# Substitutions in a nanobody designed against a DUF3870 protein

The target is a DUF3870 domain-containing protein from Clostridia.

Target sequence: MKYTTNTTYIVGNSKSQQNNPITHVYGAFFIAFVIDNDTEEIIDVECNSILPLTNDFIKTIFIGKSIRYDFDHLKAEVEKRYLGSSQKAILVAFKDAQKKYTDVKSGKDIQL

Starting nanobody, numbered sequentially rather than by an antibody scheme: QVQLQESGGGLVQAGGSLRLSCAASGYTFRLYRMGWYRQAPGKEREFVAAIDTNGGTSYADSVKGRFTISRDNAKNTVYLQMNSLKPEDTAVYYCAATNFRGGTIDLYWGQGTQVTVSS

Computed backbone of the complex, before any changes:
């Protein structure tokens, strides 16, 4: 098996699309993260891009970073190296995943 | 096979300083992200600091400005300089080494070193 039972799967969405159900359904941006439970580090990442190249590229930025503590580093790398129209959406989706992750780990009821 | 050995723990007065070391063997050290975690009695293990293979650092909010992580790839050693210590920093401190291969993680832990901060 690729992922052990000591991992967590979490998905982040672009927040700007949550307030428009039609736009959200047809144009939503999503990033999925696989997180190691012991270190809370990202071991795999994939977004809903049609291009495999985009997903290969974002792996070079996100893998090995903390879902909880590394936003500033991830923001700097995304802004520097990801020169595409989804740049801001990537950062919003990460923050959404981060919030969901931290809320679940603290015992809060959340809507996934 | 990776082996990690922490050292430098001990008893210190509040406001004091300690420097922890973690010596690594059995792998190519420079390819690993190195981290420090701590566990106080009755609490879950928590993140303290990490340093990437390119030298980028991350800190828990509770230690920012007081703790500094560094690495010496020639000595296969990671350090945690702990300044302005508080009783709340009392814990067993664990060194961790991680390497990532698309969808998998190689994760190794040291045995831990006790840090006790008296008021």
């Amino acid at each position: 098996m690729k992922y052990t039972t000591n991992t967590t799967y979490i998905v982040g969405n672009s927040k700007s699309q949550q307030n428009n159900p039609i736009t959200h359904v047809y144009g939503a941006f999503f990033i999925a993260f696989v997180i190691d439970n012991d270190t809370e580090e990202i071991i795999d990442v994939e977004c809903n891009s049609i291009l495999p190249l985009t997903n290969d590229f974002i792996k070079t930025i996100f893998i090995g970073k903390s879902i909880r503590y590394d936003f500033d580093h991830l923001k700097a790398e995304v802004e520097k190296r990801y020169l595409g129209s989804s740049q801001k959406a990537i950062l919003v989706a990460f923050k959404d995943a981060q919030k969901k992750y931290t809320d679940v780990k603290s015992g809060k009821d959340i809507q996934l | 096979q990776v082996q990690l050995q922490e050292s430098g723990g001990g008893l210190v007065q509040a406001g004091g300083s300690l420097r922890l070391s973690c010596a690594a063997s059995g792998y190519t050290f420079r390819l690993y992200r190195m981290g420090w975690y701590r566990q106080a009695p009755g609490k879950e293990r928590e993140f303290v600091a990490a340093i990437d293979t390119n030298g980028g650092t991350s800190y828990a909010d509770s230690v920012k400005g007081r703790f500094t992580i560094s690495r010496d790839n020639a000595k296969n050693t990671v350090y945690l300089q702990m300044n302005s210590l508080k009783p709340e920093d009392t814990a067993v401190y664990y060194c961790a080494a991680t390497n990532f291969r698309g969808g998998t993680i190689d994760l190794y832990w040291g045995q831990g070193t006790q840090v006790t901060v008296s008021s």

Every structure and binding outcome described here is a computational prediction, not a measurement.

## Step 1: T57A and F100Y

Compared with the starting design, the T57A/F100Y variant is predicted to bind more weakly. In the binder's CDR2 loop, Thr57 hydrogen-bonds to target His73 through its backbone, and alanine keeps that bond. In CDR3, Phe100 lies against target Glu41, Ile43, Ile63 and Gly64; tyrosine retains this packing and adds a hydrogen bond to Glu41. These contacts do not explain the decline, and neither substitution can be blamed alone. The starting sequence remains the working design.

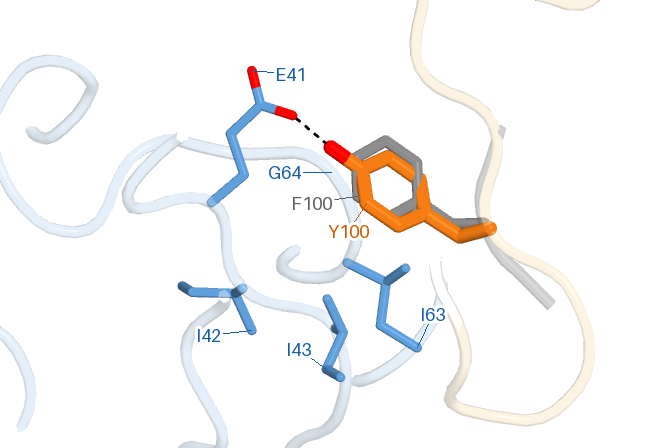
F100Y is shown with the old side chain in gray, the new one in orange, and target residues including Glu41, Ile43 and Ile63 in blue. The close-ups each come from a single predicted structure, whose polar contacts are dashed; the text follows the consensus of the predictions, so the two can differ.

## Step 2: R33Y

Engineered into the working design, R33Y greatly loosens predicted binding. Binder Arg33, in CDR1, forms salt bridges with target Glu41 and Asp70, and it rests against target Gly64 while hydrogen-bonding to its backbone. With tyrosine, the nanobody cannot be placed reliably on the target. A neutral ring cannot replace arginine's charge between acidic side chains, which is the likely cause. Arg33 stays.

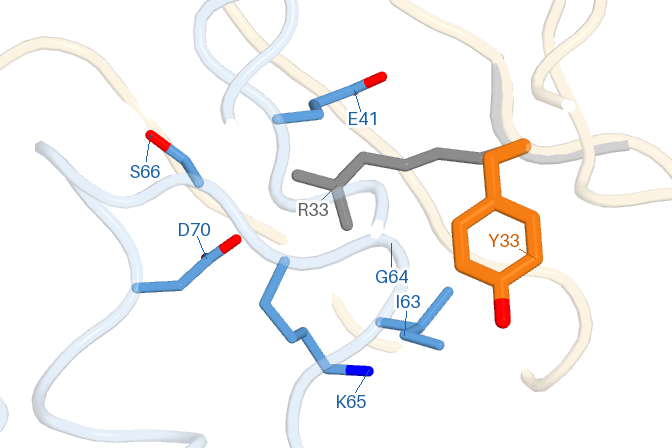
The R33Y variant is laid onto the earlier design's pose, beside target Glu41, Gly64 and Asp70.

## Step 3: L107Y

In the L107Y variant, predicted recognition of the target is far poorer than in the working design. Leu107 of CDR3 sits against Thr39 in a target loop. The variant has no dependable binding geometry, so the tyrosine's contacts are unknown. Its larger, more rigid side chain may fit poorly in the space that leucine occupies. The substitution is discarded.

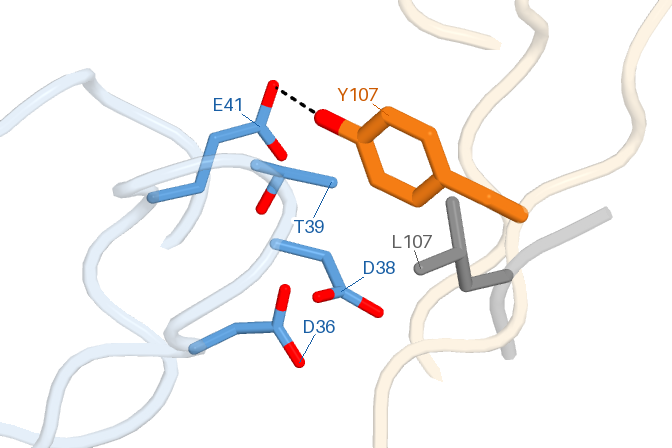
L107Y is shown with target Asp36, Asp38, Thr39 and Glu41.

## Step 4: R33Y and I105V

The computed effect of R33Y with I105V is strongly detrimental. Ile105 of CDR3 ordinarily contacts target Asp36 and Ile43, and valine shortens it by a carbon. Again, no trustworthy complex emerges. Because R33Y alone has a similar effect, losing the arginine's salt bridges could account for the result, and little can be learned about valine. Neither substitution is kept.

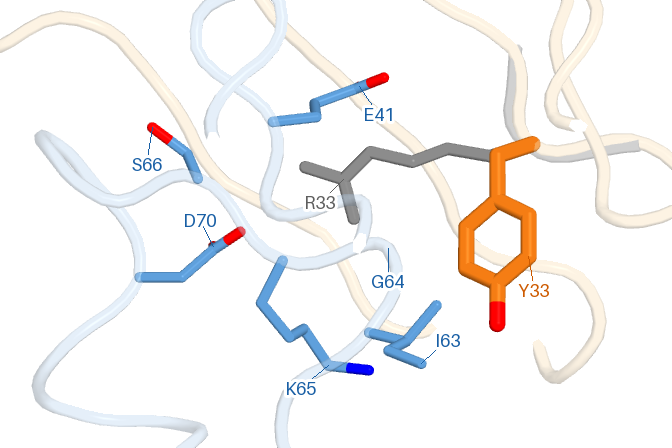
R33Y is shown near target Glu41, Gly64 and Asp70, with the double variant superimposed on the earlier design's pose.

## Step 5: G56Y and T104K

Together, G56Y and T104K improve predicted affinity. Gly56 of CDR2 has no consistent contact with the target, whereas Tyr56 lies against His73 in a target helix and hydrogen-bonds to its backbone. Binder Thr57 loses its own backbone bond to that histidine. In CDR3, Thr104 only grazes target Lys2 and Ile43, and Lys104 only grazes Lys2.

The new contacts make tyrosine the more plausible contributor, although this step does not separate the two substitutions. Both enter the working design.

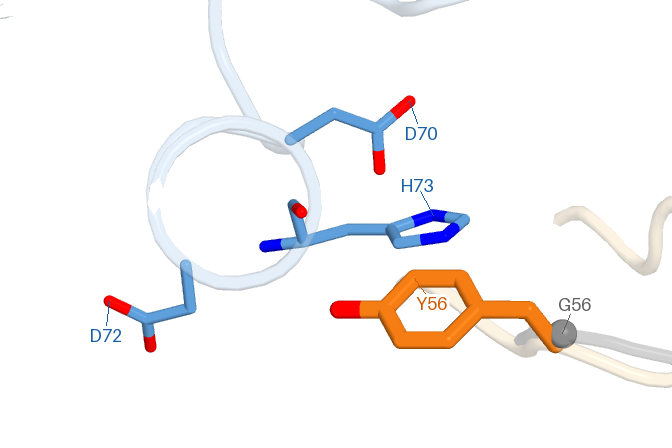
G56Y is shown with target Asp70, Asp72 and His73.

## Step 6: Y56R

Against the updated working design, Y56R is predicted to bind much more weakly. It removes the ring and hydroxyl that binder Tyr56 presents to target His73, and the position of the nanobody becomes uncertain. Although this part of the target carries acidic residues, a flexible, positively charged side chain appears to be a poor replacement for the aromatic one. Tyr56 is retained.

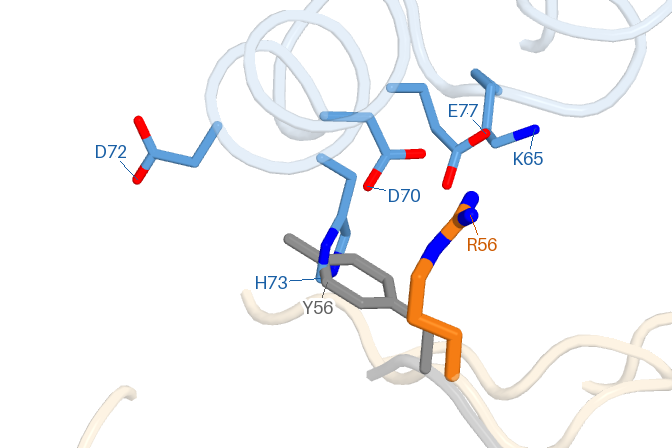
Y56R is shown among target Lys65, Asp70, Asp72, His73 and Glu77.

## Step 7: N54D

Introduced into the working design, N54D tightens modelled binding. Asn54 of CDR2 has no persistent partner, and the similarly sized but negatively charged aspartate just brushes target His73. Elsewhere, the salt bridge from binder Asp52 to target Lys65, also seen in the starting design, reappears, while binder Arg33 loses its packing against target Gly64. The benefit may therefore come indirectly, from how the loop settles. N54D is carried forward.

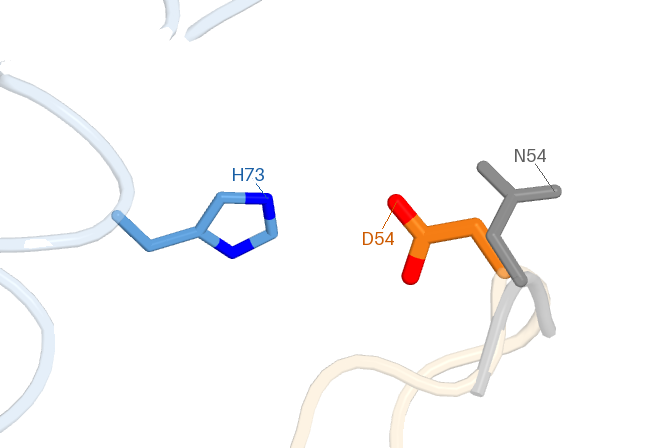
N54D is shown beside target His73.

## Step 8: R33S and F100Y

In the R33S/F100Y variant, recognition is expected to be far poorer than in the working design. Serine is uncharged and too short to reproduce the links from binder Arg33 to target Glu41, Asp70 and Gly64. The complex is too uncertain to show whether binder Tyr100 keeps the phenylalanine's packing.

Every variant lacking Arg33 has fared this badly, which points to its loss as the main cause, though F100Y may contribute. Both substitutions are dropped.

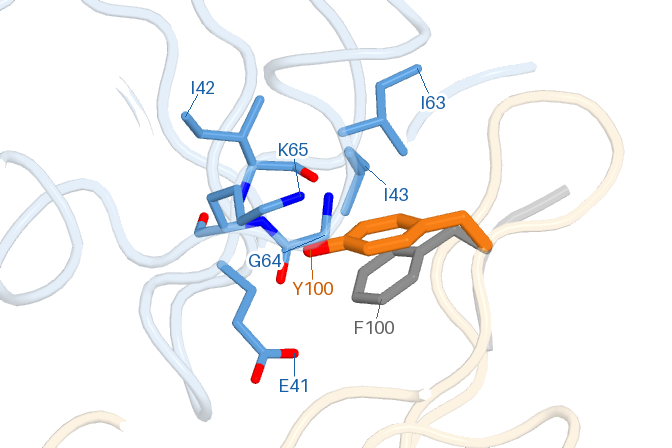
F100Y is shown near target Glu41, Ile43, Ile63 and Gly64, with the variant overlaid on the earlier design's pose.

## Step 9: L31F and T98R

The predicted effect of L31F with T98R is detrimental. Position 31 of CDR1 makes no lasting target contact with either side chain. Thr98 of CDR3 touches and hydrogen-bonds to target Glu41. Arg98 reaches further, packing and forming salt bridges with target Asp36 and Glu41, and hydrogen-bonding to Thr39.

Binder Trp109 also gains contact with target Thr39, but binder Tyr56 loses its bond to the target His73 backbone, and binder Ile105 no longer meets target Asp36. These losses may outweigh the new salt bridges, or Phe31 may disturb its own loop. The working design is unchanged.

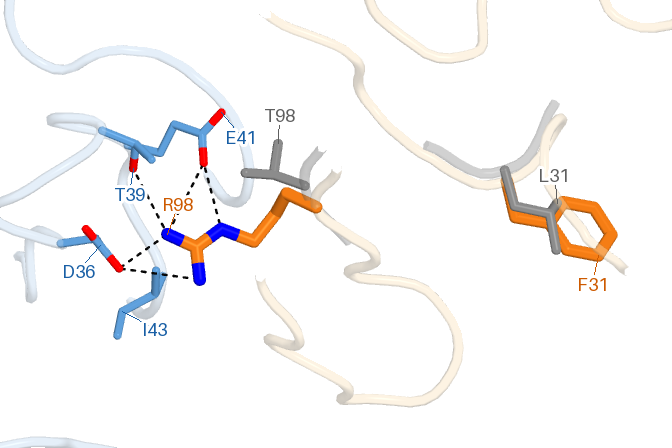
T98R and L31F are shown with target Asp36, Thr39, Glu41 and Ile43.

## Step 10: S58Y

Relative to the working design, S58Y gives much weaker computed binding. Ser58 of CDR2 hydrogen-bonds to target Asp70. Tyrosine instead presses against target Asp70 and His73 and bonds to the histidine.

Meanwhile, the binder loses the Asp52 salt bridge to target Lys65, the Tyr56 bond to the target His73 backbone, and the packing of Thr98 against target Glu41. The bulky ring probably makes its contacts at the expense of the surrounding network. Ser58 stays.

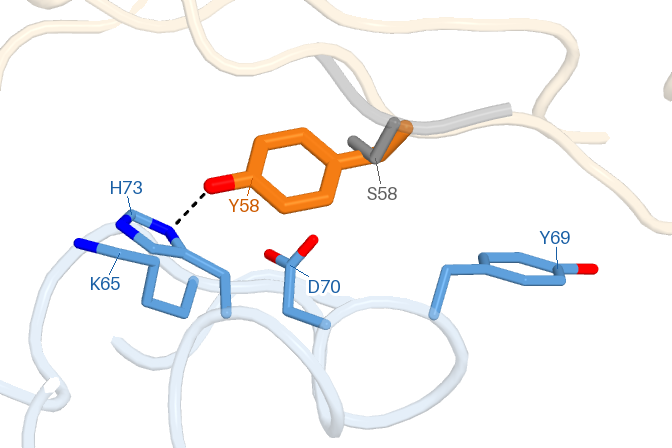
S58Y is shown with target Lys65, Tyr69, Asp70 and His73.

## Step 11: F100D

Built into the working design, F100D sharply loosens predicted binding. Binder Phe100 covers target Glu41, Ile43, Ile63 and Gly64, whereas aspartate reaches only Ile63. Binder Ile105 trades target Asp36 for Ile63, and binder Trp109 meets target Thr39.

The likely penalty is twofold: a largely nonpolar patch loses its covering ring, and a negative charge arrives near target Glu41. The substitution is rejected.

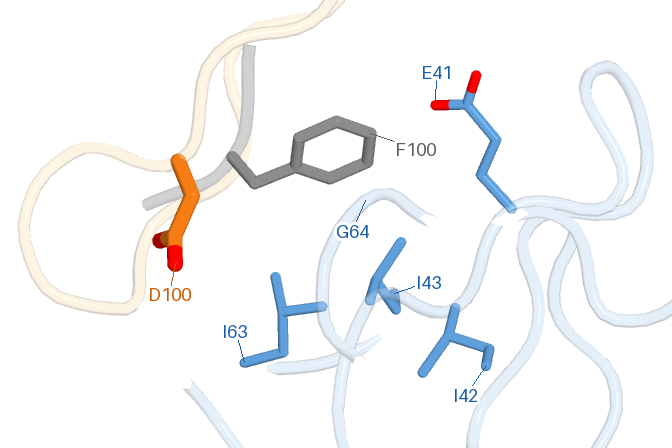
F100D is shown with target Glu41, Ile43, Ile63 and Gly64.

## Step 12: G103I

In the G103I variant, modelled recognition is far poorer than in the working design. Gly103 of CDR3 skims target Lys2, Tyr3, Ile43 and Asp44. Isoleucine makes firmer contact with Lys2 and Asp44, while binder Thr98 loses its packing against target Glu41. A branched, hydrophobic side chain may suit neither these charged neighbours nor the shape of the loop, but the contacts alone do not explain so large a decline. Gly103 is kept.

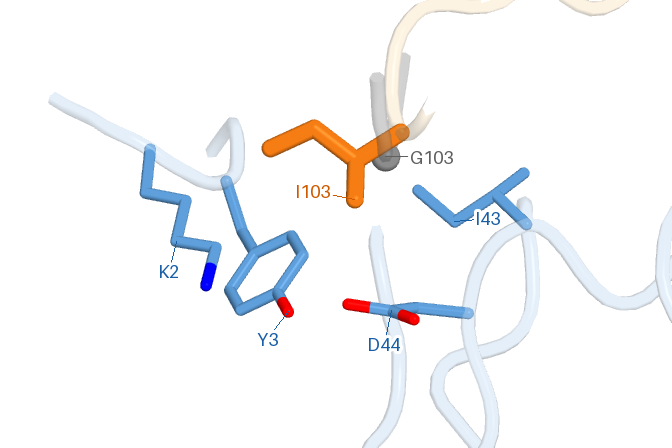
G103I is shown with target Lys2, Tyr3, Ile43 and Asp44.

## Step 13: Y56L

The substitution Y56L weakens predicted affinity. Leucine still rests against target His73, but its side chain cannot hydrogen-bond to the backbone there. Binder Thr57 recovers its backbone bond to that histidine, and binder Arg33 again lies against target Gly64, without making up the difference.

Since leucine is less damaging than arginine, packing probably supplies part of the value of binder position 56, with tyrosine's ring shape and hydrogen bond adding more. Tyr56 remains.

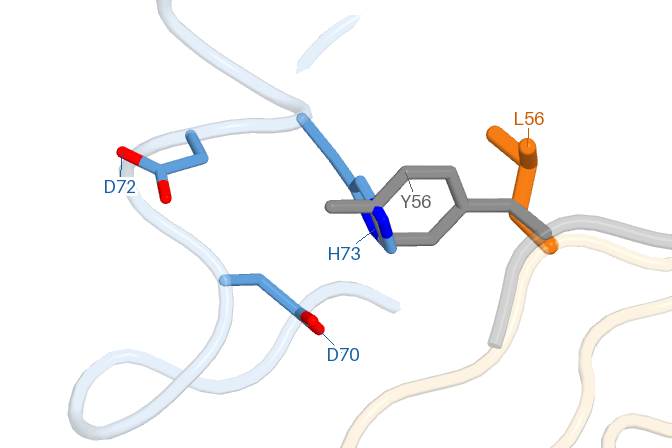
Y56L is shown with target Asp70, Asp72 and His73.

## Step 14: K104T and I105A

The computed effect of K104T with I105A is roughly neutral. Binder Lys104 has only glancing contact with target Met1 and Lys2, and the restored threonine has no regular partner. Alanine gives up the contacts of binder Ile105 with target Asp36 and Ile43. Binder Phe100 gains target Asp36 while leaving Ile63 and Gly64, and binder Trp109 picks up target Thr39.

Neither replaced side chain seems essential, perhaps because the interface rearranges to compensate. With no clear gain, the working design keeps Lys104 and Ile105.

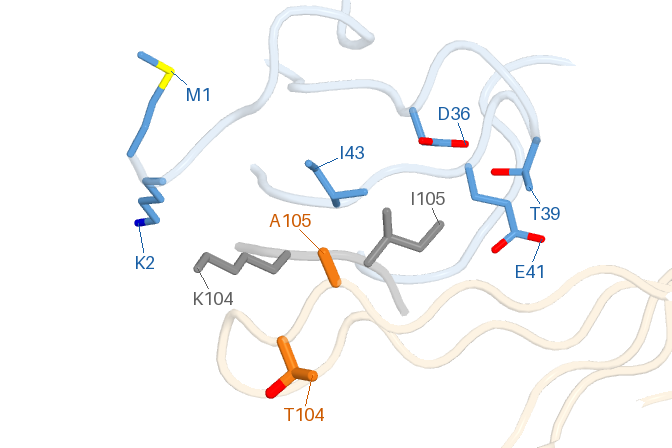
I105A and K104T are shown with target residues including Met1, Lys2, Asp36 and Ile43.

## Step 15: T98S and G103N

Set against the working design, T98S with G103N is about equivalent in predicted binding. At binder position 98, serine keeps the hydrogen bond to target Glu41 but lacks threonine's methyl group and loses the packing. Binder Asn103 contacts target Lys2 and Asp44, as isoleucine does in step 12.

The contrast suggests that this charged edge accepts a small polar side chain more readily than a hydrophobic one, although T98S complicates the comparison. Neither substitution is adopted.

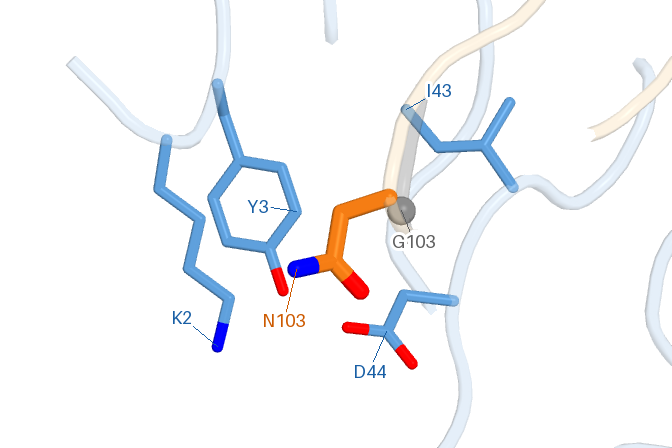
G103N is shown with target Lys2, Tyr3, Ile43 and Asp44.

## Step 16: G103K and I105L

Engineered together into the working design, G103K and I105L loosen predicted binding. Binder Lys103 lies against target Met1 in place of glycine's light contacts, and forms no salt bridge with target Asp44. Binder Leu105 preserves the contacts with target Asp36 and Ile43, but binder Phe100 loses its packing against target Glu41. Either substitution could be shifting CDR3, and both are set aside.

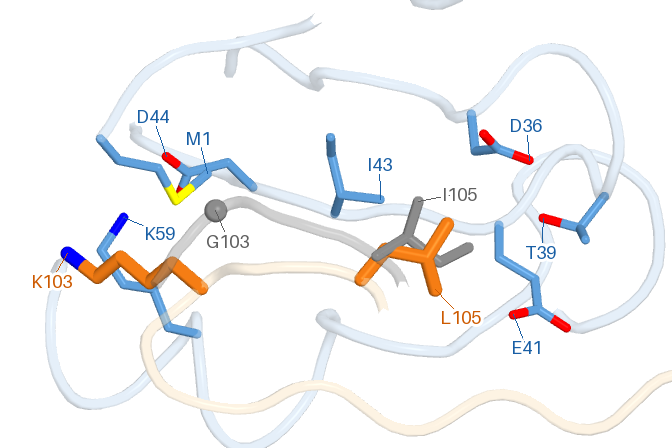
I105L and G103K are shown with target residues including Met1, Asp36, Glu41, Ile43 and Asp44.

## Step 17: F100H

In the F100H variant, predicted recognition improves over the working design. Like phenylalanine, binder His100 covers target Ile43, Ile63 and Gly64, but it hydrogen-bonds to Glu41 where phenylalanine merely packs. A compact, polar ring appears to suit this boundary between nonpolar and acidic surface.

Tyrosine also bonds to target Glu41 in step 1, yet that variant fares worse. Ring size or the accompanying T57A may explain the difference, so the bond alone is no guarantee. F100H is carried forward.

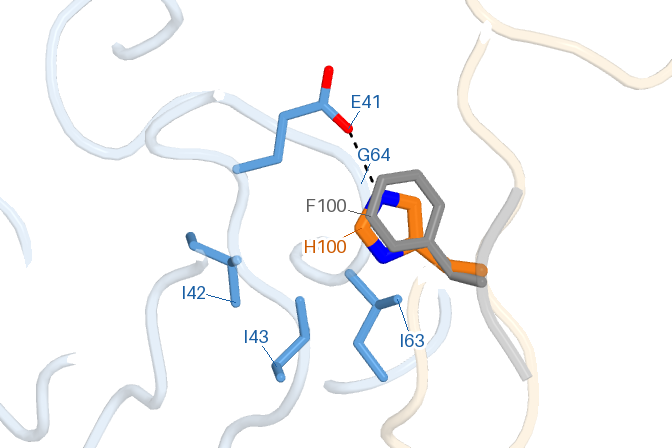
F100H is shown with target Glu41, Ile43, Ile63 and Gly64.

## The final design

The best design overall combines N54D, G56Y, F100H and T104K. It is predicted to bind far better than the starting nanobody, and its interface is modelled with confidence.

Final sequence: QVQLQESGGGLVQAGGSLRLSCAASGYTFRLYRMGWYRQAPGKEREFVAAIDTDGYTSYADSVKGRFTISRDNAKNTVYLQMNSLKPEDTAVYYCAATNHRGGKIDLYWGQGTQVTVSS

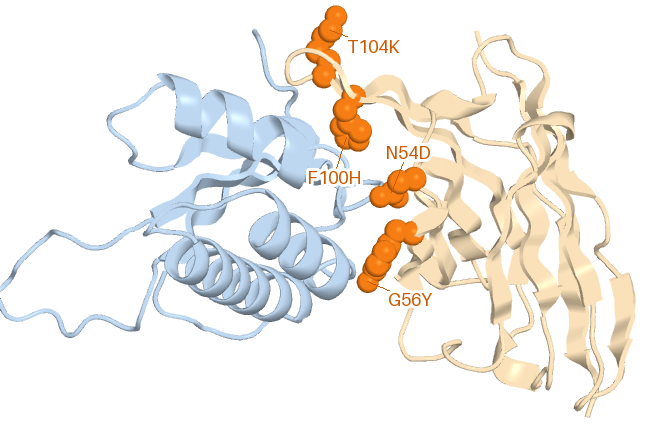
The whole final complex is shown with the target in pale blue, the binder in pale orange, and the side chains that differ from the start as orange spheres.

## What this target wants from a binder

The predictions favor arginine at binder position 33, bridging target Glu41 and Asp70 and bonding to the Gly64 backbone. They also favor a ring at position 100 over target Ile43, Ile63 and Gly64, with histidine the best of those tried. At binder position 98, a small hydroxyl-bearing residue supplies another bond to target Glu41.

In CDR2, the favored arrangement is Tyr56 against target His73, a small Ser58 bonded to target Asp70, and Asp52 paired with target Lys65. Aspartate is preferred to asparagine at binder position 54. In the final model it hydrogen-bonds to target His73, despite lying near the like charge of target Glu77.

Binder Leu107 and framework Tyr37 meet target Thr39, while framework Phe47 meets target Tyr69, although these two framework positions are untested. Binder positions 104 and 105 appear more forgiving.

The predictions argue against removing Arg33 from the binder, or placing tyrosine at 58 or 107, arginine or leucine at 56, aspartate at 100, or isoleucine at 103. Extra contacts from a larger side chain should always be weighed against those lost elsewhere in the interface.